# An antibody against the helices and strands of Ssed_3490

The binder covers a surface of Ssed_3490, a UPF0250 protein from Gammaproteobacteria, where two helices meet a set of strands. The helix near the N terminus and the loop after it mix acidic and hydrophobic side chains, while the strands offer aromatic, aliphatic and basic ones.

Target sequence: MLDTKFDELMEFPCAFPYKVVGDASSTLADRVVEVVQRHVPGDYAPTSKTSSKGTYNSITIRVTVQSKEQVETLYTELAAIEGVKRVL

Starting antibody Fv: VH: QVQLVQSGAEVKKPGASVKVSCKASGYTLTKKTIHWVRQAPGQGLEWMGRIKFKKGKTKYAPRLQDRVTMTRDTSTSTVYMELSSLRSEDTAVYYCARDDESPMGYWGQGTTVTVSS VL: DVVMTQSPLSLPVTLGQPASISCKSSQSLEVPFGPTFFNWFQQRPGQSPRRLIYWELWQASGVPDRFSGSGSGTDFTLKISRVEAEDVGVYYCMQAYGYPLTFGQGTRLEIK

Computed backbone of the complex, before any changes:
Amino acid sequence: MLDTKFDELMEFPCAFPYKVVGDASSTLADRVVEVVQRHVPGDYAPTSKTSSKGTYNSITIRVTVQSKEQVETLYTELAAIEGVKRVL
Amino acid sequence: QVQLVQSGAEVKKPGASVKVSCKASGYTLTKKTIHWVRQAPGQGLEWMGRIKFKKGKTKYAPRLQDRVTMTRDTSTSTVYMELSSLRSEDTAVYYCARDDESPMGYWGQGTTVTVSS
Amino acid sequence: DVVMTQSPLSLPVTLGQPASISCKSSQSLEVPFGPTFFNWFQQRPGQSPRRLIYWELWQASGVPDRFSGSGSGTDFTLKISRVEAEDVGVYYCMQAYGYPLTFGQGTRLEIK
Repeated sequence: MLDTKFDELMEFPCAFPYKVVGDASSTLADRVVEVVQRHVPGDYAPTSKTSSKGTYNSITIRVTVQSKEQVETLYTELAAIEGVKRVL
Repeated sequence: QVQLVQSGAEVKKPGASVKVSCKASGYTLTKKTIHWVRQAPGQGLEWMGRIKFKKGKTKYAPRLQDRVTMTRDTSTSTVYMELSSLRSEDTAVYYCARDDESPMGYWGQGTTVTVSS
Repeated sequence: DVVMTQSPLSLPVTLGQPASISCKSSQSLEVPFGPTFFNWFQQRPGQSPRRLIYWELWQASGVPDRFSGSGSGTDFTLKISRVEAEDVGVYYCMQAYGYPLTFGQGTRLEIK
């Protein structure tokens, strides 16, 4: 059961940014795109940054979301990717 | 470029009412939320309330809810804020601000309301 | 009401140097599976406020890369990596977690 504050504070469709932080991996960006593609087909060019110590990657991807439910689903599924520590 | 154009400055006496308008230029407000925020001279920002343009649904700050009314005119893409029973502490610049990806993405130029005897 | 507390309230900075502004909320602004409902605004002298950072992290359109946001559920920071003359003004944090929406008291940034 998710917080209904979305109903008051967001307007859809909305270009929504996600930042996925996980263990450093050459495949993380591709796995992020794969999850996003299952819900919102499109052409994606995520950006990637590596932490100063090389331990983590940070993947940024912008997704045009159509509903509160789609926002919440993407947060959930992105967080479920193996090696992901945080979705922002 | 998206712009919100507000009505001109007002000088009012205590006990009167003021109605400030905010009109969208270069776009429609169909699914947008418009907030009103005021700023007394030398002070910070105070949220007054918001109106959802499509259905006209409002939410007001509890401190002002007995005196503020927000309305909209869909034919002119305009929202209005009316504040009644004016007091000297209502002297402020009044801003409208439209949501975008998050609250208050675009702001009007402000309307100065001066309440003096 | 959620109380937003900024520090410092006055921030003199040398041109070209970094600046950092803190904001603390009286309760967490995070939700499960959603953004953090926190924005930063800038008000230059004589102008309307403009949005700088939304949902804690994201630069608004047209905002220079030198502005960045970070934080937790209650503690938020706006950073300017290299202060420029046009950055003079008052910076406000705001929570959008619940009604009424509330702002911090503002931080005045000035060039030394």

Every structure and binding effect described here is computed, not measured. Antibody residues are marked HC (heavy chain) or LC (light chain) and numbered sequentially along each chain; unmarked residues are the target's. Each step is compared with the parent, the best design so far.

## The second helix and the strands

Problem: What comes of asparagine in place of LC Phe33 and isoleucine in place of LC Leu57?

Solution: The pair is predicted to boost binding and becomes the parent. In CDR-L1, asparagine keeps the ring's contacts with Glu72 and Tyr75 and turns packing against Thr76 into a hydrogen bond, plausibly suiting this polar patch. In CDR-L2, isoleucine reaches Lys19 as well as Leu88. Either swap could be responsible.

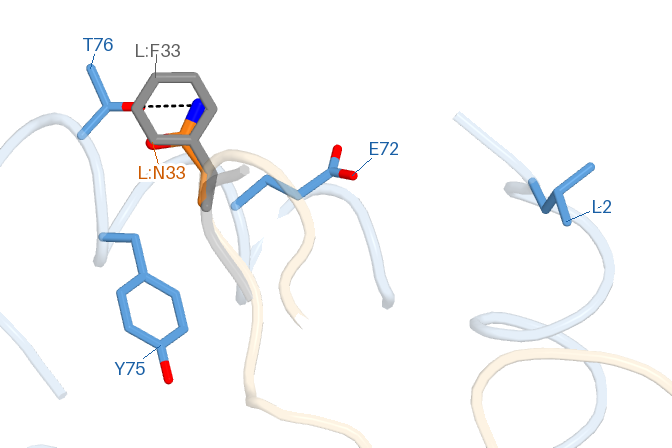
Asparagine (orange) in place of LC Phe33 (gray), with target Glu72, Tyr75 and Thr76 (blue). The close-ups each come from a single predicted structure, whose polar contacts are dashed; the discussion ignores those that don't recur across predictions.

Problem: What about asparagine in place of HC Asp100 and serine in place of LC Asn33?

Solution: These are predicted to be harmless, without gain, so the parent stays. Serine keeps the Thr76 hydrogen bond but leaves Tyr75, and CDR-H3 gives up only a marginal contact with Glu11.

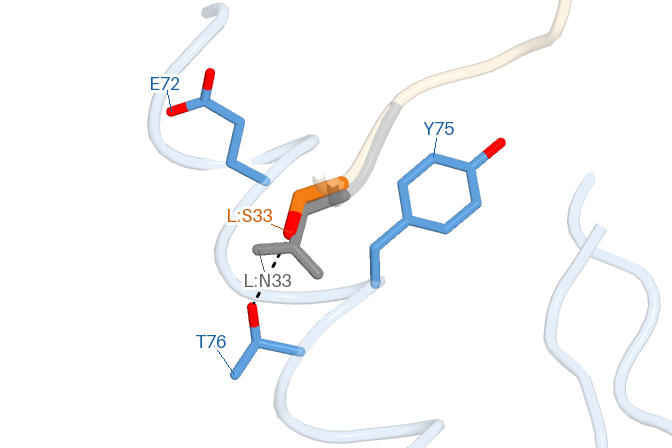
Serine in place of LC Asn33, beside target Glu72, Tyr75 and Thr76.

Problem: How do leucine in place of HC Arg50, asparagine in place of HC Asp99 and leucine in place of LC Trp58 fare?

Solution: They underperform in silico. Tryptophan spans Pro17, Tyr18, Lys19 and Thr60, whereas leucine reaches only Pro17. That loss may outweigh removing the aspartate's charge from beside Glu11. HC position 50 also loses its faint contact with Glu8.

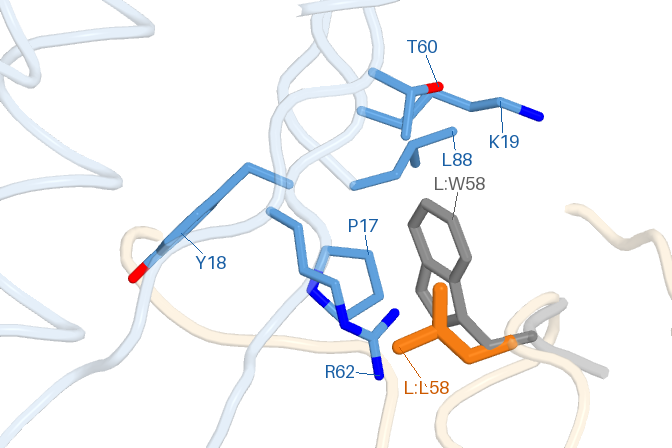
Leucine in place of LC Trp58, by target Pro17, Tyr18, Lys19 and Thr60.

## Around Phe6 and the first helix

Problem: What follows from isoleucine in place of HC Ser102 and lysine in place of LC Pro35?

Solution: Predicted binding diminishes sharply. Proline rests against Phe6 and Phe16; lysine leaves Phe6, although it hydrogen-bonds to Tyr75 and the Pro17 backbone. A charge may sit poorly among these rings. HC position 102 makes no lasting contact either way.

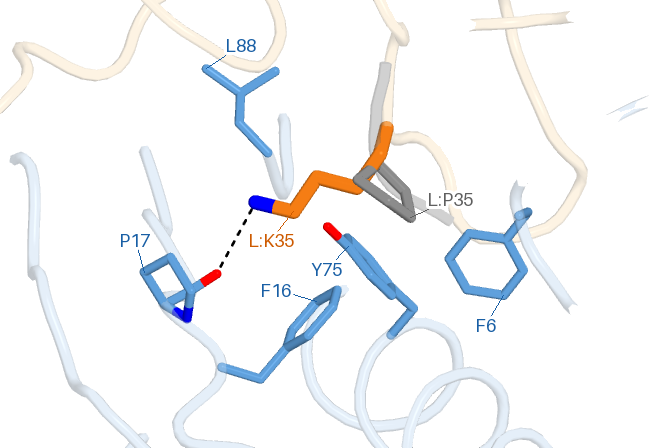
Lysine in place of LC Pro35, among target Phe6, Phe16, Pro17 and Tyr75.

Problem: And aspartate in place of LC Gly34, with glutamine in place of LC Ile57?

Solution: The pair is predicted to be very harmful. In the parent, glycine grazes Phe6 and Tyr75, and isoleucine lies against Lys19 and Leu88. The variant cannot be placed reliably, so its contacts offer no explanation.

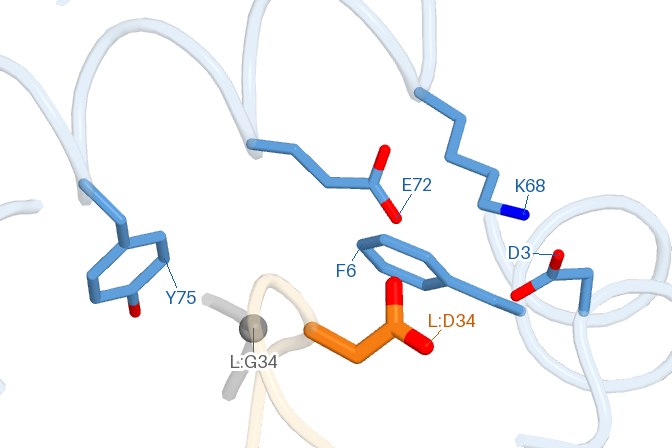
Aspartate in place of LC Gly34, overlaid on the parent's pose near target Phe6, Glu72 and Tyr75.

Problem: What happens with serine in place of HC Asp99, leucine in place of LC Gly34 and aspartate in place of LC Gly98?

Solution: This design outperforms in silico and becomes the parent. Serine removes a negative charge near Glu11 and hydrogen-bonds to the Leu9 backbone. Leucine fills space against Phe6, Lys68, Val71 and Glu72. In CDR-L3, aspartate turns a glancing contact with Lys5 into a salt bridge. All are plausible contributors, but none is tested alone.

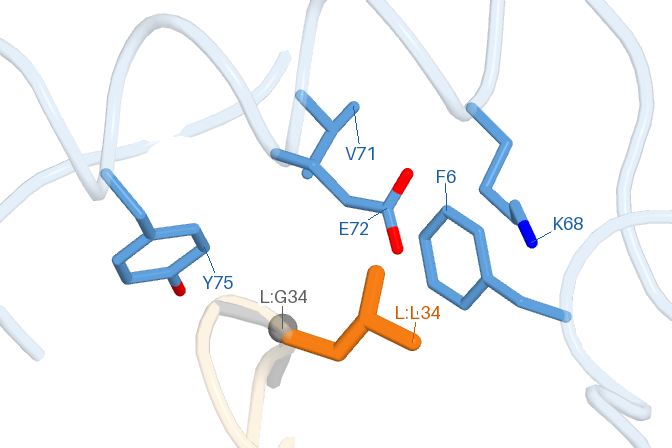
Leucine in place of LC Gly34, with target Phe6, Lys68, Val71 and Glu72.

Problem: How does arginine in place of both HC Lys52 and HC Ser99 do?

Solution: It greatly underperforms in silico. HC Arg52 gains a salt bridge to Glu11 but loses lysine's bond to the Asp7 backbone, and HC Arg99 trades the Leu9 bond for contact with Glu11. LC Pro35 and LC Trp55 both leave Phe6, suggesting that the added bulk shifts the fit.

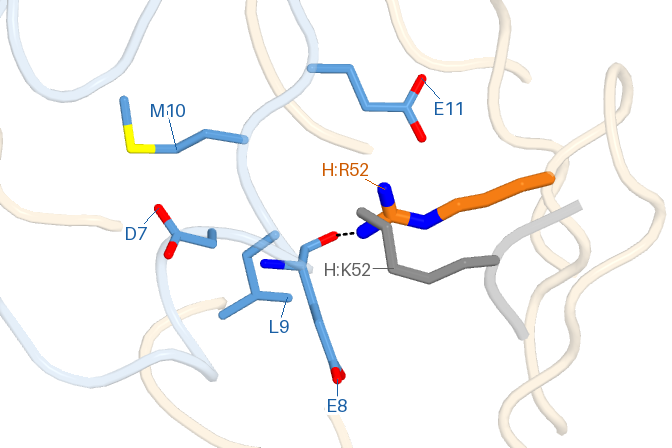
Arginine in place of HC Lys52, near target Asp7, Glu8 and Glu11.

Problem: What of methionine in place of LC Leu34 and tryptophan in place of LC Ile57?

Solution: These are predicted to diminish binding severely. Methionine loses Lys68, and neighbouring LC Pro35 loses Phe6. Tryptophan meets the same residues as isoleucine, so the contacts hardly explain so large a drop.

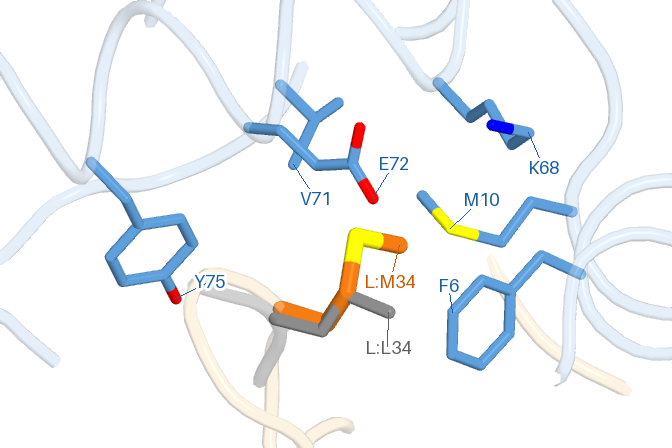
Methionine in place of LC Leu34, with target Phe6, Lys68, Val71 and Glu72.

Problem: Where do tyrosine in place of HC Arg50, isoleucine in place of LC Leu34 and arginine in place of LC Ala96 lead?

Solution: The trio is predicted to be very harmful. It removes the arginine that pairs with Glu8, reshapes a side chain against Phe6 and puts a large charged residue where alanine brushes Leu9. With no dependable model of the complex, the cause stays open.

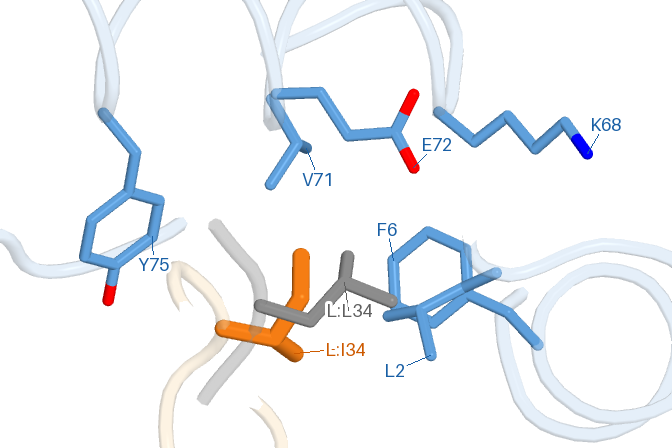
Isoleucine in place of LC Leu34, near target Phe6, Val71 and Glu72.

## From Leu2 to the Glu11 loop

Problem: What do methionine in place of LC Glu56 and phenylalanine in place of LC Tyr99 do?

Solution: They are predicted to be helpful, and both carry forward. Phenylalanine stays against Lys5 and Leu9 and replaces tyrosine's hydrogen bond to Glu8 with packing. HC Arg50 gains a bond to the Glu8 backbone and LC Tyr97 reaches Leu2, though HC Ser99 loses its Leu9 bond. LC position 56 has no stable contact before or after, so any contribution is presumably indirect.

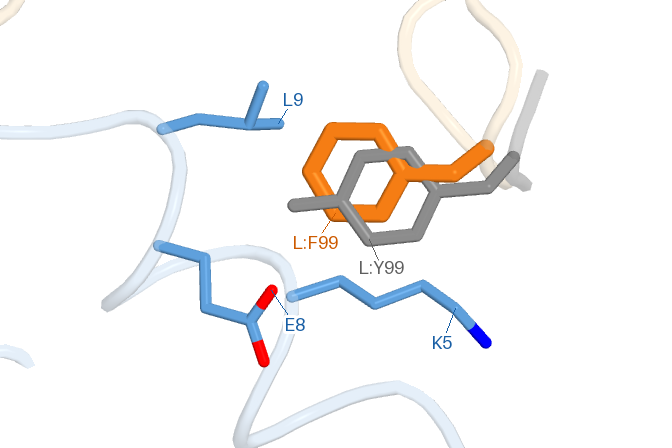
Phenylalanine in place of LC Tyr99, beside target Lys5, Glu8 and Leu9.

Problem: How about glutamine in place of LC Tyr97 and tryptophan in place of LC Leu101?

Solution: The variant underperforms in silico. Glutamine gives up Leu2. Tryptophan extends from Leu9 to Glu8, while HC Arg50 and HC Lys52 lose their bonds to the Glu8 backbone, perhaps through crowding.

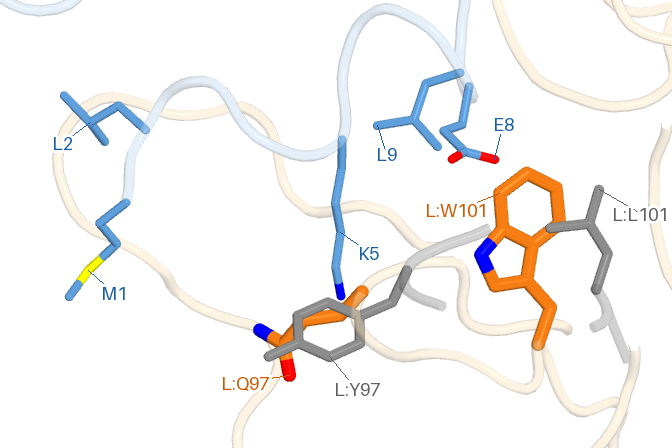
Glutamine in place of LC Tyr97 and tryptophan in place of LC Leu101, with target Leu2, Glu8 and Leu9.

Problem: What results from leucine in place of HC Ser99, glutamate in place of HC Pro103 and phenylalanine in place of LC Asn33?

Solution: Binding is predicted to diminish greatly. Glutamate loses proline's packing against Leu9, leucine finds no steady partner, and phenylalanine keeps Glu72 but not Tyr75. Uncovering hydrophobic Leu9 may be part of the cost.

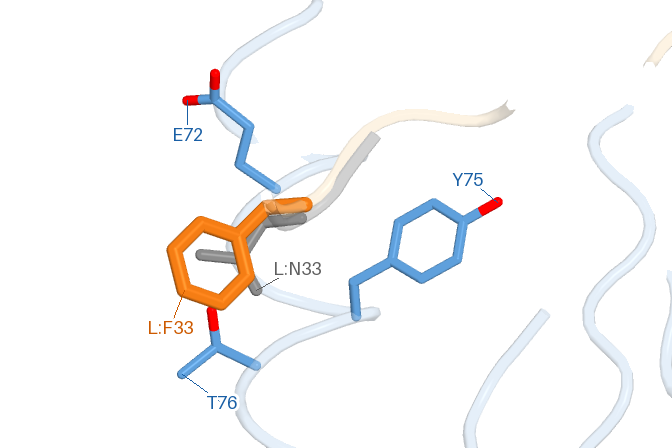
Phenylalanine in place of LC Asn33, by target Glu72, Tyr75 and Thr76.

Problem: And asparagine in place of HC Thr33, with phenylalanine in place of HC Ser99?

Solution: The design roughly ties in silico, and the parent stays. Asparagine keeps Glu11 and adds a bond to the Leu9 backbone. Phenylalanine covers Leu9, Met10, Glu11 and Cys14, where serine only skims Leu9. HC Lys52, however, loses its Glu11 salt bridge and bonds to Glu8 and Met10, possibly cancelling the gains.

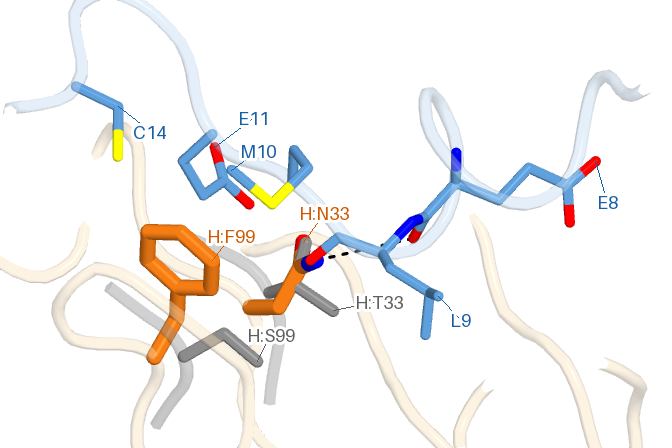
Asparagine in place of HC Thr33 and phenylalanine in place of HC Ser99, with target Leu9, Met10, Glu11 and Cys14.

## The surface beneath CDR-L1 and CDR-L2

Problem: What happens with glycine in place of LC Leu34 and phenylalanine in place of LC Trp58?

Solution: The swaps are predicted to be harmless, but are not kept. Glycine gives up Phe6 and Glu72. Phenylalanine still covers Pro17, Tyr18 and Lys19, trading Thr60 for Leu88. New salt bridges elsewhere, to Arg62 and Arg86, may compensate.

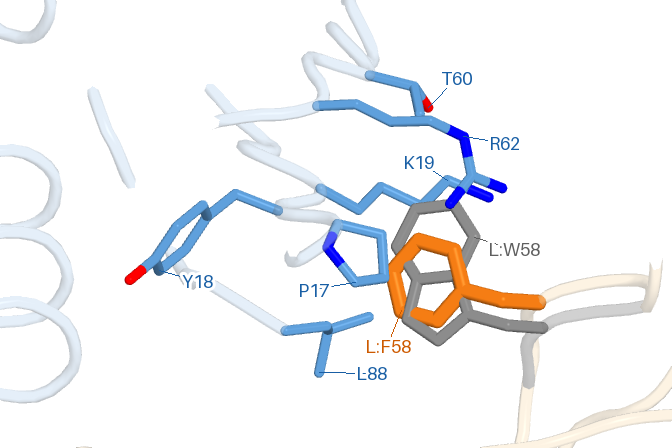
Phenylalanine in place of LC Trp58, over target Pro17, Tyr18, Lys19 and Leu88.

Problem: How do tryptophan in place of HC Glu101 and isoleucine in place of LC Leu34 fare?

Solution: They underperform badly in silico. Tryptophan settles against Cys14, removing an acid near Arg62, while isoleucine keeps Phe6 and Glu72. Other contacts with Glu8, Pro17 and Glu72 vanish, hinting at a shifted fit that either swap could cause.

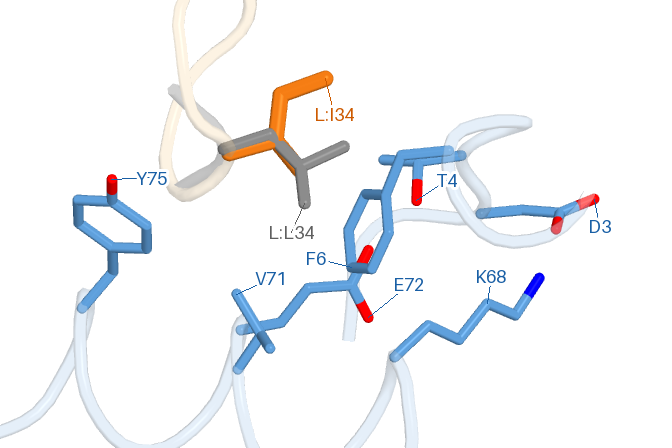
Isoleucine in place of LC Leu34, beside target Phe6 and Glu72.

Problem: What about histidine in place of HC Lys32 and leucine in place of LC Asn33?

Solution: This pair is predicted to be harmful. Leucine meets Glu72 and Tyr75, as asparagine does. Histidine makes firmer contact with Glu11 than lysine, but HC Thr33 and HC Lys52 lose their polar links to that glutamate, apparently a poor exchange.

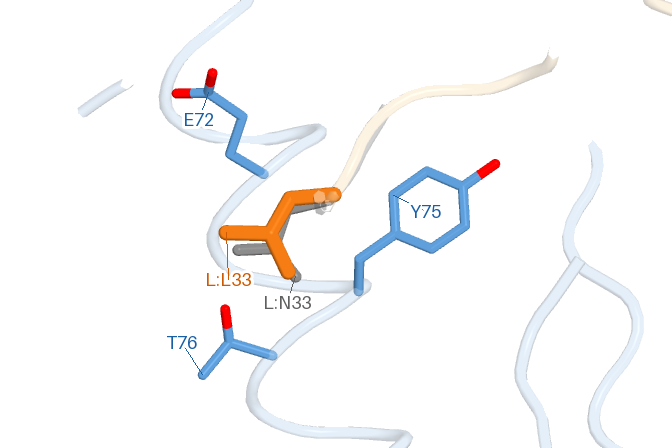
Leucine in place of LC Asn33, near target Glu72, Tyr75 and Thr76.

Problem: What comes of isoleucine in place of HC His35 and glutamate in place of LC Ile57?

Solution: Predicted binding diminishes steeply. HC position 35 only grazes Leu9 either way. Glutamate pairs with Arg86 but abandons Lys19 and Leu88, suggesting that a salt bridge does not replace this packing.

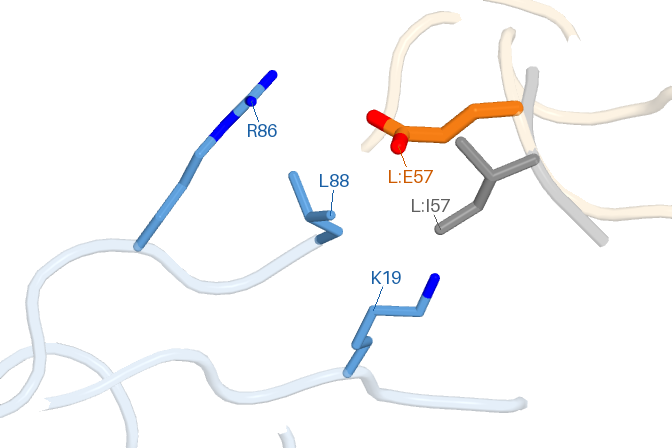
Glutamate in place of LC Ile57, with target Lys19, Arg86 and Leu88.

Problem: What follows from lysine in place of HC Thr33, arginine in place of LC Leu34 and aspartate in place of LC Phe99?

Solution: Predicted binding is about unchanged, and the parent stays. Arginine keeps Phe6 and forms salt bridges with Asp3 and Glu72, though it nears positive Lys68. Lysine trades threonine's side-chain bond to Glu11 for bonds to the Asp7 and Met10 backbone. Aspartate loses Leu9 and approaches negative Glu8, so gains and costs may balance.

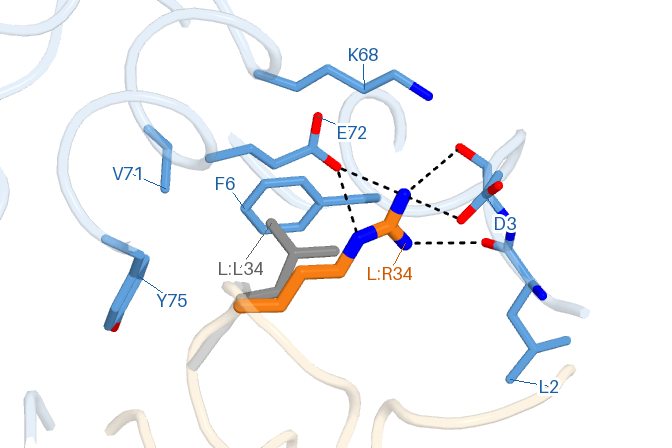
Arginine in place of LC Leu34, among target Asp3, Phe6, Lys68 and Glu72.

## The whole interface

The best design comes from the tenth step and far outperforms the start in silico, with a confidently modelled interface. It carries LC Asn33, LC Leu34, LC Met56, LC Ile57, LC Asp98 and LC Phe99.

Final sequence: VH: QVQLVQSGAEVKKPGASVKVSCKASGYTLTKKTIHWVRQAPGQGLEWMGRIKFKKGKTKYAPRLQDRVTMTRDTSTSTVYMELSSLRSEDTAVYYCARSDESPMGYWGQGTTVTVSS VL: DVVMTQSPLSLPVTLGQPASISCKSSQSLEVPNLPTFFNWFQQRPGQSPRRLIYWMIWQASGVPDRFSGSGSGTDFTLKISRVEAEDVGVYYCMQAYDFPLTFGQGTRLEIK

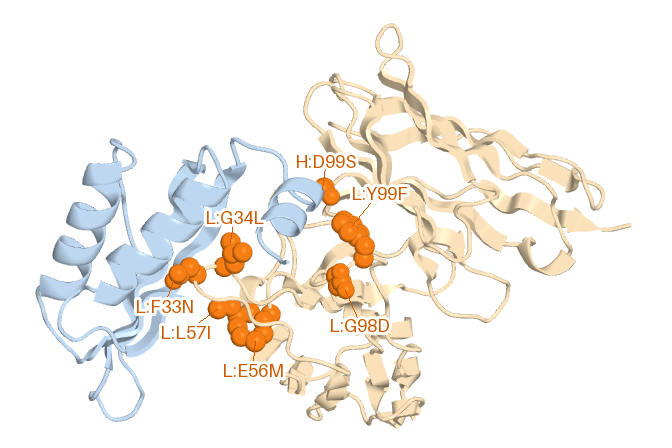
The final complex, with the target pale blue, the binder pale orange and the changed side chains as orange spheres.

What does this target want? Because the swaps come in groups, each positional preference is an inference.

On the strands, the predictions favor a medium aliphatic side chain at LC 57 and an aromatic ring at LC 58. Near Glu72 and Tyr75, they favor a small polar residue at LC 33, with LC Pro35 and LC Trp55 covering Phe6 and Phe16. Leucine suits LC 34, although designs with glycine or arginine can match it.

Along the first helix, they favor an acid at LC 98 facing Lys5, and hydrophobic cover for Leu9 from LC Phe99, LC Leu101 and HC Pro103. Glu8 and Glu11 are best met by the positive charges and hydrogen-bond donors of HC Arg50, HC Lys52 and HC Thr33.

The predictions disfavor designs with glutamine, glutamate or tryptophan at LC 57, large hydrophobic residues at LC 33, aspartate, methionine or isoleucine at LC 34, or a charge replacing either interface proline. They also warn against added bulk that wins a new contact while loosening existing ones.